User: What is the target?

Reply: It is a bacterial GIY-YIG domain-containing protein, possibly just one domain of it.

User: And the site?

Reply: It combines helices, strands and loops, mixing charged side chains with hydrophobic ones. All structures and outcomes here come from computer prediction, so real binding may differ.

User: The target sequence is MCYVYVLQSEKDRGLYIGFTANLRRRLAEHQQGVSISTKSRRPWRLIYYEAYLEKLDAEGREKFLKSGAGRTFLKKQLRNHFELFPLTPRDLT

The starting binder, a nanobody, is QVQLVESGGGLVQAEGSLRLSCLVSGDDFETYDLGWYRQAPGKQREFVARIDFFGVLFYADSVRGRFTISKDNSKKTLYLQMGSLQPEDTAVYYCRLLSGGDYWGQGTQVTVSS

In silico complex, binder last:
């Protein structure tokens, strides 16, 4: 099982999109500051994830979600969440 | 309507310990994103700790190793065990629910004397 996931920073309200085989472990790593790309923007909040049997499907979805079309999808899919916790211009990873 | 009620604040000496509690009304407590935030006099409210719906624990660097967040699903209660308290930990501590809305408790005062 492979996961593609979306985090929102409480510091800047921007997004981080990632891929992992172990979602719980990867979330803990982000919060502990192990990942240099996300350390300065802690704390993080998991707001969305998808699970795939095939790694290539998850990787393709990660690339899509990182695109402009992927951002438009997330804004529509999570519209109620973003009403409460608005996105910022810094939501690209 | 969800309600958050903090308790357990008070005056404590430096190096002391204190446990905060937050009673959360709501049917889906075990799936809630819950956290503790604090506001010292003249400062902005800051993140202290959070437990997410997976049960993953998050801490601010300033409290890591000294504070422990936990919950009891049967009692619908969020906890913050605070150890090795310092005067800089003096603040109003707030319970926060981030699931299904953004809800804050009224806060509980923690005062650490030197």
């Amino acid at each position: 099982m492979c996961y593609v996931y979306v985090l929102q920073s409480e510091k800047d309200r921007g997004l981080y999109i990632g891929f992992t085989a172990n979602l719980r472990r990867r979330l803990a790593e982000h919060q502990q500051g192990v990942s240099i790309s996300t350390k300065s923007r802690r704390p993080w909040r998991l707001i969305y994830y998808e699970a795939y049997l095939e790694k290539l499907d998850a990787e393709g979805r990660e690339k899509f979600l990182k695109s402009g079309a992927g951002r438009t999808f997330l804004k529509k899919q999570l519209r109620n969440h973003f009403e409460l916790f608005p996105l910022t211009p810094r939501d690209l990873t | 309507q969800v309600q958050l009620v903090e308790s357990g604040g008070g005056l404590v000496q430096a190096e002391g310990s204190l446990r905060l509690s937050c009673l959360v009304s709501g049917d889906d407590f075990e799936t809630y994103d819950l956290g503790w935030y604090r506001q010292a006099p003249g400062k902005q409210r800051e993140f202290v700790a959070r437990i997410d719906f997976f049960g993953v624990l998050f801490y601010a660097d300033s409290v890591r190793g000294r504070f422990t967040i936990s919950k009891d699903n049967s009692k619908k209660t969020l906890y913050l065990q605070m150890g090795s308290l310092q005067p800089e930990d003096t603040a109003v501590y707030y319970c926060r629910l981030l699931s299904g809305g953004d809800y804050w408790g009224q806060g509980t005062q923690v005062t650490v004397s030197s």

How do they meet?

Reply: Numbering each chain sequentially, binder Asp33 forms a salt bridge with target Arg45, while binder Arg50 and Arg96 pair with target Glu10. The binder's CDR2 loop lies against target Leu23, Arg24, Leu27, Ala28, Gln31, Leu46 and Tyr49, and CDR3 reaches target Phe85. This is the first parent sequence, which any better candidate replaces.

User: The first candidate swaps arginine 50 to methionine, phenylalanine 53 to valine, leucine 98 to methionine and glycine 101 to tryptophan. Respectively, these contact target Glu10 and Trp44; Leu46; Arg45 and Phe85; and, faintly, Leu84 and Phe85. Predicted gain, loss or no change?

Reply: A large predicted loss, with no reliable pose. Methionine cannot keep the salt bridge to target Glu10, which may contribute.

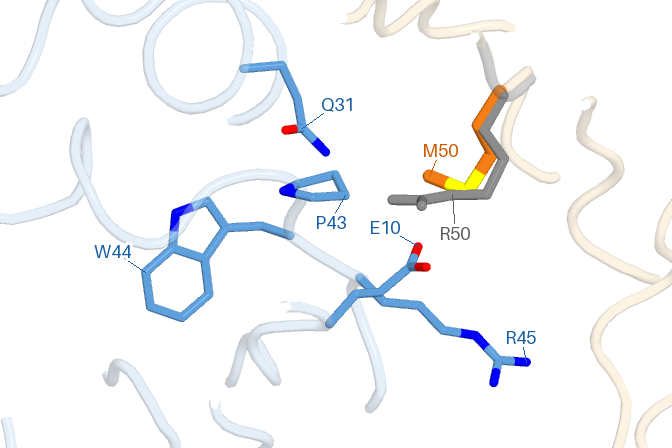
Arginine 50 to methionine, overlaid on the parent pose near target Glu10 and Trp44, with the old side chain gray, the new orange and target residues blue. Here and below, any dashes link polar atoms that lie close in one sampled model; the text counts only contacts that most of the models share.

User: Take phenylalanine 58 to leucine and leucine 98 to isoleucine. The first rests on target Gln31, the second on target Arg45 and Phe85. Is predicted binding up, down or flat?

Reply: Down. The pose is too uncertain to show why.

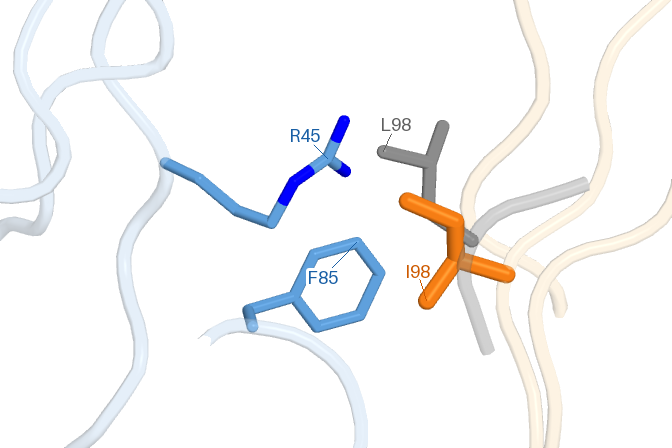
Leucine 98 to isoleucine beside target Arg45 and Phe85.

User: If we pair phenylalanine 58 to leucine with leucine 98 to phenylalanine, at those same contacts, should we expect improvement?

Reply: No, expect a decline. Leu58 touches target Gln31 and Pro43. Phe98 adds target Glu10 but loses the backbone hydrogen bond to Arg45, and binder Phe53 leaves target Leu46. The ring may shift the fit.

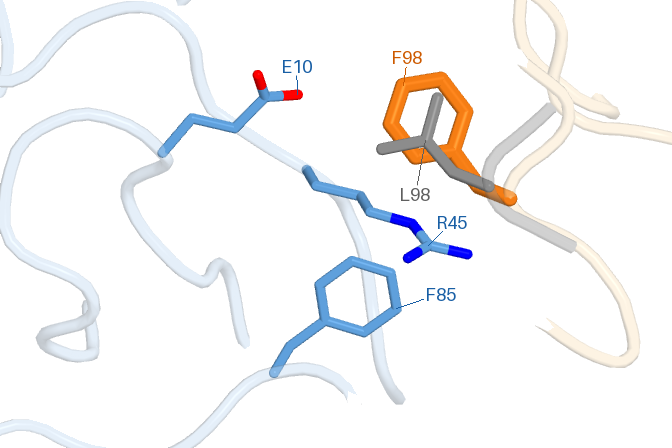
Leucine 98 to phenylalanine among target Glu10, Arg45 and Phe85.

User: In CDR2, Phe54 covers target Leu23, Arg24, Leu27, Leu46 and Tyr49, and Val56 meets target Ala28. Gain, loss or no change from phenylalanine 54 to isoleucine and valine 56 to leucine?

Reply: A predicted gain, making this the parent sequence. Ile54 packs against target Leu46 and keeps its backbone hydrogen bond to Arg24, while Leu56 reaches target Arg24 and Leu27. Shrinking one hydrophobic side chain and lengthening its neighbor may suit the helix surface.

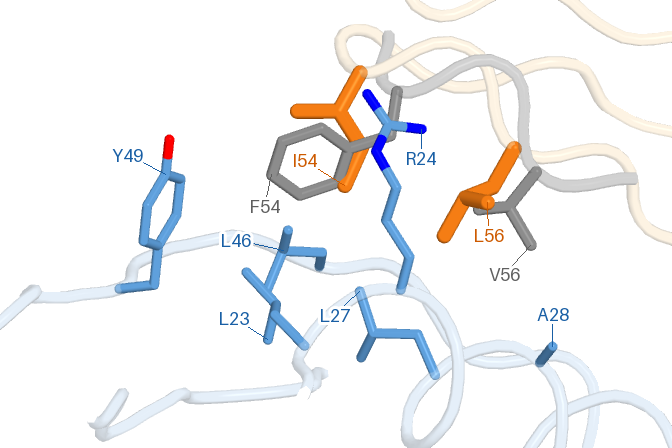
Phenylalanine 54 to isoleucine and valine 56 to leucine near target Arg24, Leu27 and Leu46.

User: Leu57 has no lasting contact, and Leu98 sits on target Arg45. Up, down or flat after leucine 57 to proline and leucine 98 to isoleucine?

Reply: Sharply down in the prediction. Proline restricts the backbone, but without a dependable pose the cause stays open.

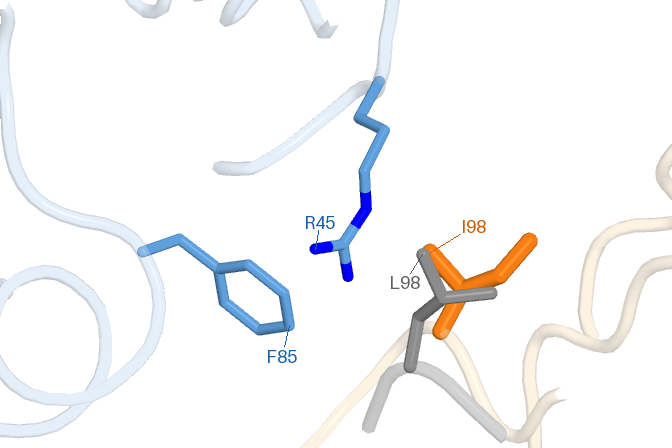
Leucine 98 to isoleucine, overlaid on the parent pose by target Arg45 and Phe85.

User: Consider isoleucine 54 to glutamate, leucine 98 to tyrosine and glycine 101 to methionine. Ile54 meets target Arg24 and Leu46, Leu98 meets Arg45, and Gly101 grazes Leu84 and Phe85. Should we expect improvement?

Reply: No, expect a steep decline and no settled pose. A charge facing hydrophobic target Leu46 is one plausible cost.

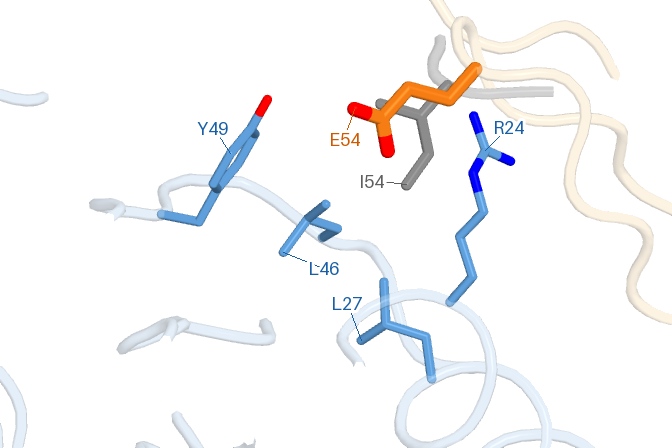
Isoleucine 54 to glutamate, overlaid on the parent pose near target Arg24 and Leu46.

User: Next come arginine 50 to phenylalanine, phenylalanine 53 to methionine and leucine 98 to isoleucine. Arg50 holds target Glu10 and Trp44, Phe53 touches Leu46 and Tyr49, and Leu98 touches Arg45. Gain, loss or no change?

Reply: A large predicted loss. Phe50 lies against target Arg45, Met53 against Leu46 and Ile98 against Phe85. Losing Arg50's salt bridge and hydrogen bond probably outweighs that packing.

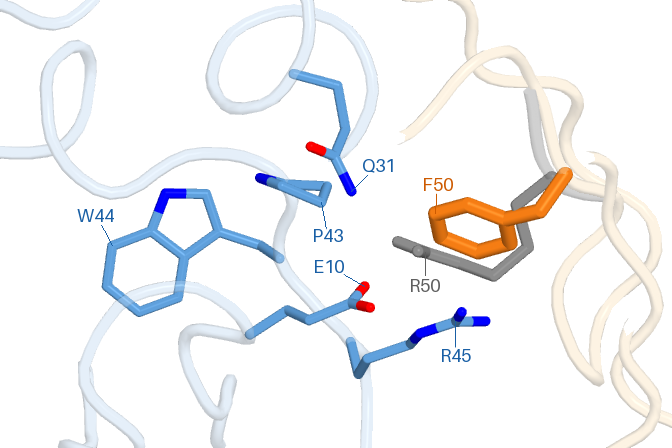
Arginine 50 to phenylalanine near target Glu10, Trp44 and Arg45.

User: What about phenylalanine 53 to isoleucine, phenylalanine 58 to leucine and leucine 98 to isoleucine? They start on target Leu46 and Tyr49, Gln31, and Arg45, respectively. Up, down or flat?

Reply: Predicted binding is up, and all three carry forward. Ile53 keeps target Leu46, Leu58 keeps Gln31, and Ile98 spans Arg45 and Phe85. Binder Tyr37 gains a hydrogen bond to target Arg45, and Ile54 reaches target Leu23. The swaps at 58 and 98 do worse as a pair in the starting binder, so their value seems to depend on the rest of CDR2.

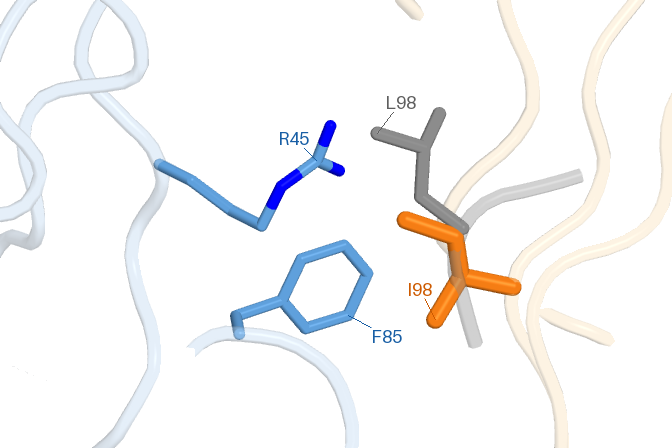
Leucine 98 to isoleucine with target Arg45 and Phe85.

User: Try aspartate 52 to asparagine, glycine 55 to aspartate, leucine 57 to proline and serine 99 to lysine. Asp52 brushes target Leu27, Gly55 brushes target Arg24, and the others lack steady contacts. Should we expect improvement?

Reply: No, expect a large decline. No trustworthy pose emerges to explain it.

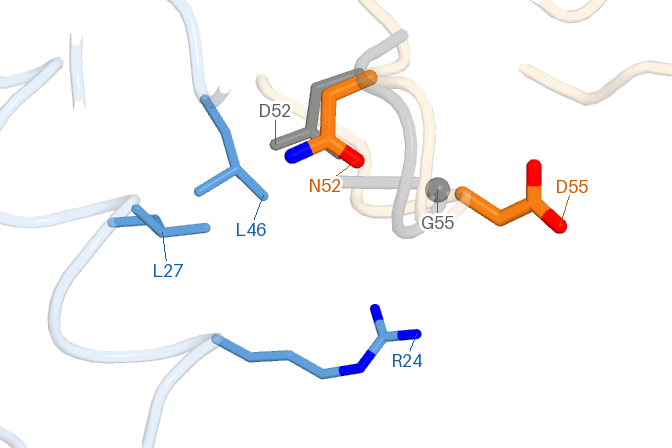
Glycine 55 to aspartate and aspartate 52 to asparagine near target Arg24 and Leu27.

User: Glu30 has no stable contact, and Asp52 only skims target Leu27. Gain, loss or no change from glutamate 30 to valine and aspartate 52 to asparagine?

Reply: A predicted gain, and both join the parent sequence. Val30 makes no steady contact, Asn52 skims target Leu27 and Leu46, and binder Leu56 loses a contact with target Ala28. This explains little, though a neutral residue may sit better beside leucines.

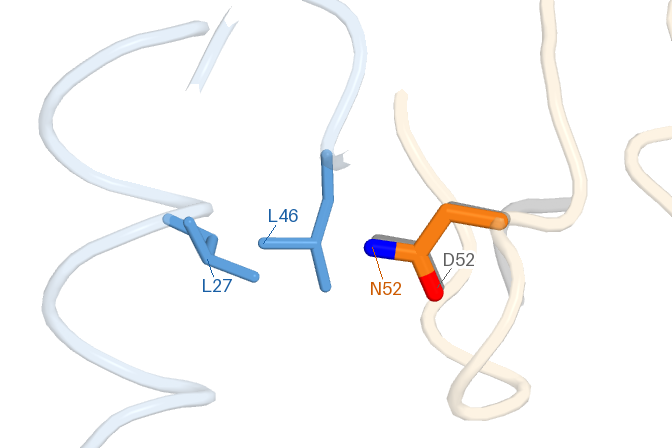
Aspartate 52 to asparagine beside target Leu27 and Leu46.

User: Asn52 grazes those leucines, Gly55 grazes target Arg24, and Asp102 rests on target Phe85. Up, down or flat after asparagine 52 to arginine, glycine 55 to aspartate and aspartate 102 to glutamate?

Reply: Far down in the prediction, with the pose unresolved. A long, charged arginine may fit poorly by the leucines, but no swap is isolated.

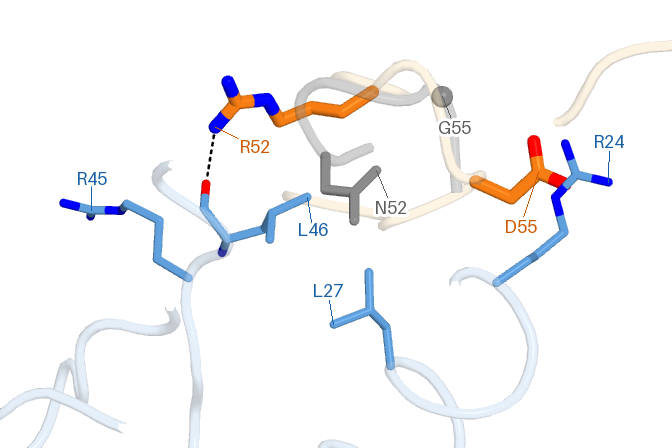
Asparagine 52 to arginine and glycine 55 to aspartate near target Arg24, Leu27 and Leu46.

User: Suppose we swap aspartate 33 to tryptophan, arginine 50 to lysine, isoleucine 53 to tryptophan and arginine 96 to methionine. Asp33 pairs with target Arg45, both arginines pair with Glu10, and Ile53 touches Leu46. Should we expect improvement?

Reply: No, expect a severe decline, without a credible pose. Removing two salt-bridging charges while adding two bulky rings probably disrupts the fit.

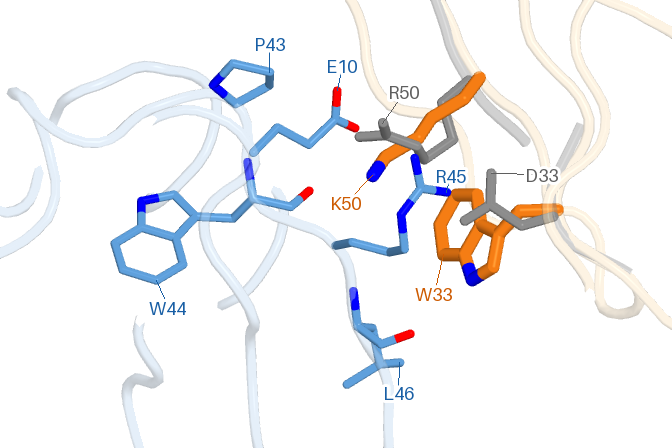
Arginine 50 to lysine and aspartate 33 to tryptophan, overlaid on the parent pose near target Glu10 and Arg45.

User: Asp33 bridges to target Arg45. Arg50 holds target Glu10 and Trp44 but lies near the like-charged Arg45. Gain, loss or no change from aspartate 33 to glutamate and arginine 50 to glutamate?

Reply: A large predicted loss, again without a clear pose. Glu50 would put a negative charge by target Glu10, likely turning attraction into repulsion.

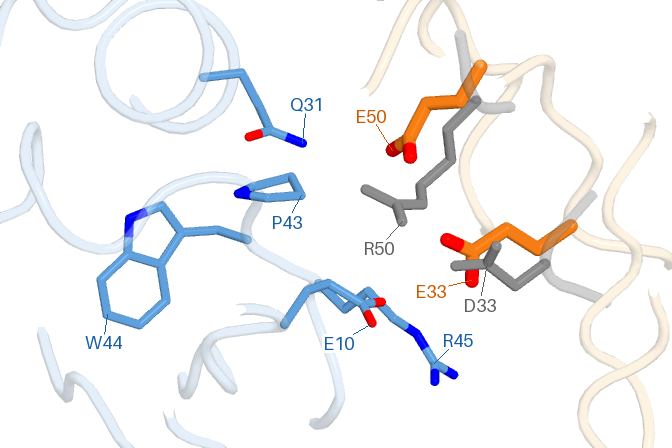
Arginine 50 to glutamate and aspartate 33 to glutamate near target Glu10 and Arg45.

User: Now take threonine 31 to glycine, glycine 55 to aspartate, leucine 57 to proline and serine 99 to lysine. Gly55 brushes target Arg24, and the rest have no lasting contact. Up, down or flat?

Reply: Up in the prediction, giving a new parent sequence. Asp55 makes a backbone hydrogen bond to target Arg24, which Pro57 brushes, while Gly31 and Lys99 stay free. Binder Leu58 gains target Ala28, and Arg50 loses its bond to target Trp44. This differs from the earlier, much poorer candidate with Asp55, Pro57 and Lys99 only by Val30 and Gly31, so CDR1 shape may matter indirectly.

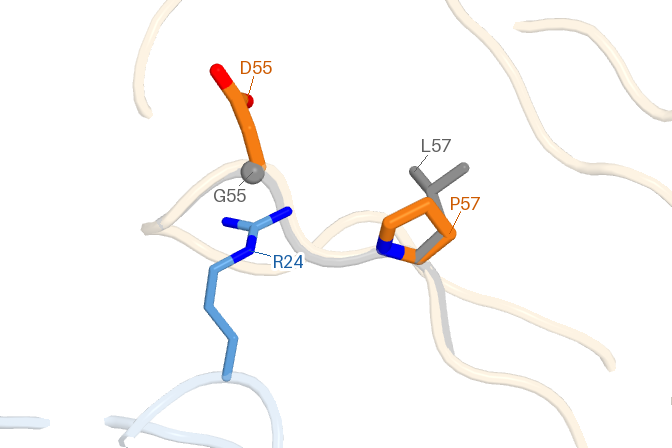
Glycine 55 to aspartate and leucine 57 to proline by target Arg24.

User: Asn52 lightly touches target Leu27 and Leu46, and Gly100 lightly touches target Leu84. With asparagine 52 to threonine and glycine 100 to lysine, should we expect improvement?

Reply: No, expect a decline. Thr52 has no steady contact, and Lys100 still only grazes target Leu84. Such small differences leave the cause unclear.

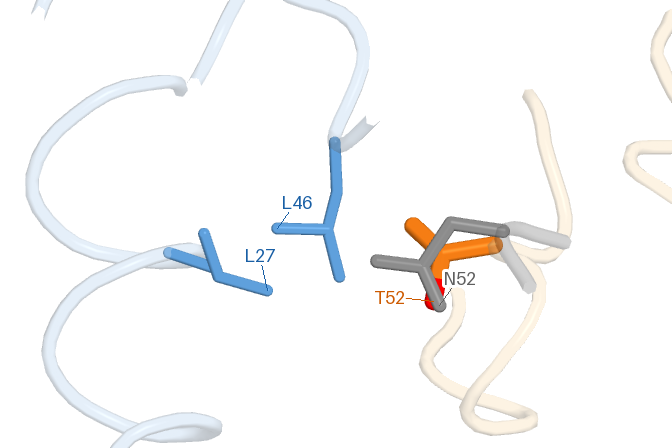
Asparagine 52 to threonine near target Leu27 and Leu46.

User: Ile53 sits on target Leu46, Leu56 on Arg24 and Leu27, and Gly100 just reaches Leu84. Gain, loss or no change from isoleucine 53 to threonine, leucine 56 to phenylalanine and glycine 100 to methionine?

Reply: A large predicted loss. Thr53 and Met100 make no stable contact, Phe56 trades target Leu27 for Ala28, and binder Leu58 loses that alanine. Weaker hydrophobic packing is the likely reason.

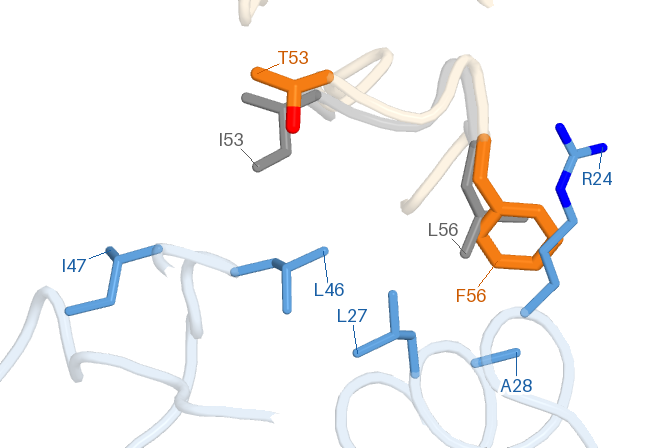
Leucine 56 to phenylalanine and isoleucine 53 to threonine near target Arg24, Leu27, Ala28 and Leu46.

User: Tyr32 and Leu34 lack steady contacts, and Gly100 grazes target Leu84. Up, down or flat after tyrosine 32 to alanine, leucine 34 to isoleucine and glycine 100 to asparagine?

Reply: Predicted binding is up, and all three enter the parent sequence. None contacts the target steadily, but binder Asp33 now also packs against its salt-bridge partner, target Arg45. Changing its two neighbors may position it better.

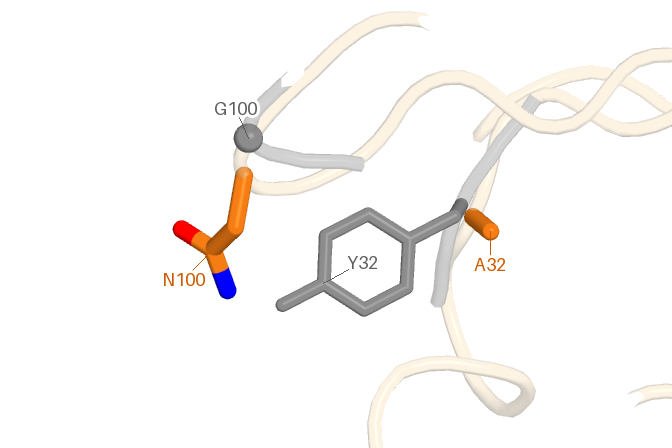
Glycine 100 to asparagine and tyrosine 32 to alanine, with no target residue close enough to draw.

User: Arg50 pairs with target Glu10 near Arg45, and Gly101 skims target Leu84. With arginine 50 to glutamate and glycine 101 to methionine, should we expect improvement?

Reply: No, expect a steep decline. Glu50 bridges to target Arg45 instead, and Met101 only skims Leu84. Binder Tyr37 loses target Glu10, and Ile53 loses target Leu46. The new bridge apparently cannot replace the network around Glu10.

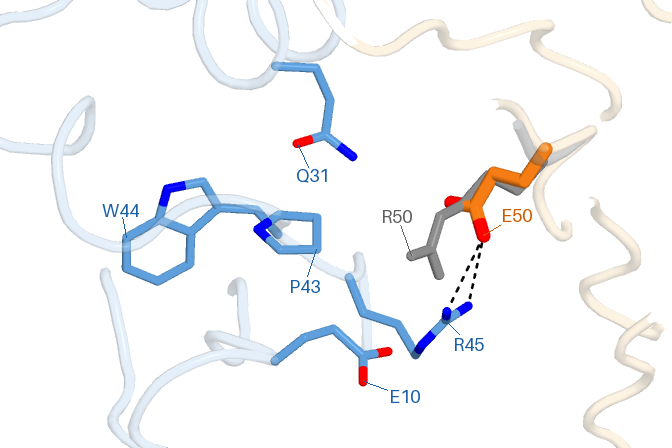
Arginine 50 to glutamate near target Glu10 and Arg45.

User: Which design is best overall?

Reply: The parent sequence that adds Ala32, Ile34 and Asn100, predicted to be far better than the start, with a confidently modelled interface: QVQLVESGGGLVQAEGSLRLSCLVSGDDFVGADIGWYRQAPGKQREFVARINIIDLPLYADSVRGRFTISKDNSKKTLYLQMGSLQPEDTAVYYCRLIKNGDYWGQGTQVTVSS

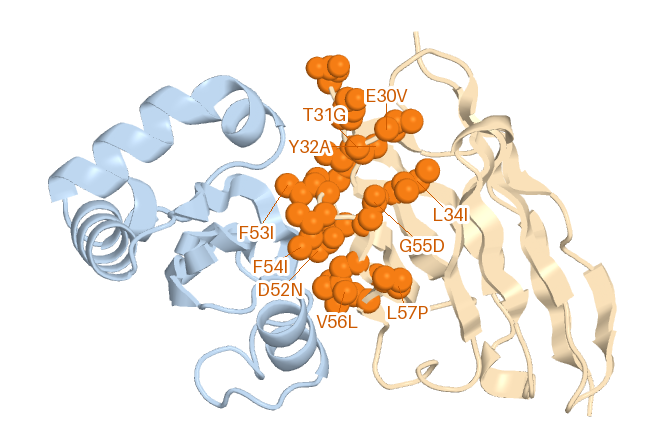
The final complex, with the target pale blue, the binder pale orange and side chains that differ from the start as orange spheres.

User: What does this target want from a binder?

Reply: The predictions favor a charged center: binder Arg50 and Arg96 against target Glu10, Asp33 against target Arg45, and Tyr37 hydrogen bonding to both. At the edge, binder Asp61 pairs with target Arg42, and Phe47 rests on target Pro43.

They also favor branched hydrophobic side chains, taken in combination. Binder Ile53 and Ile54 cover the patch around target Leu46, Leu56 and Leu58 follow the helix from target Arg24 to Gln31, and Ile98 spans target Arg45 and Phe85.

They disfavor candidates that replace binder Arg50, put polar residues at 53 or 54, add rings at 56 or 98, or enlarge Gly101, although each of those swaps comes with others. The same swaps can fare differently as nearby loops change, so the predictions favor judging each within its whole sequence.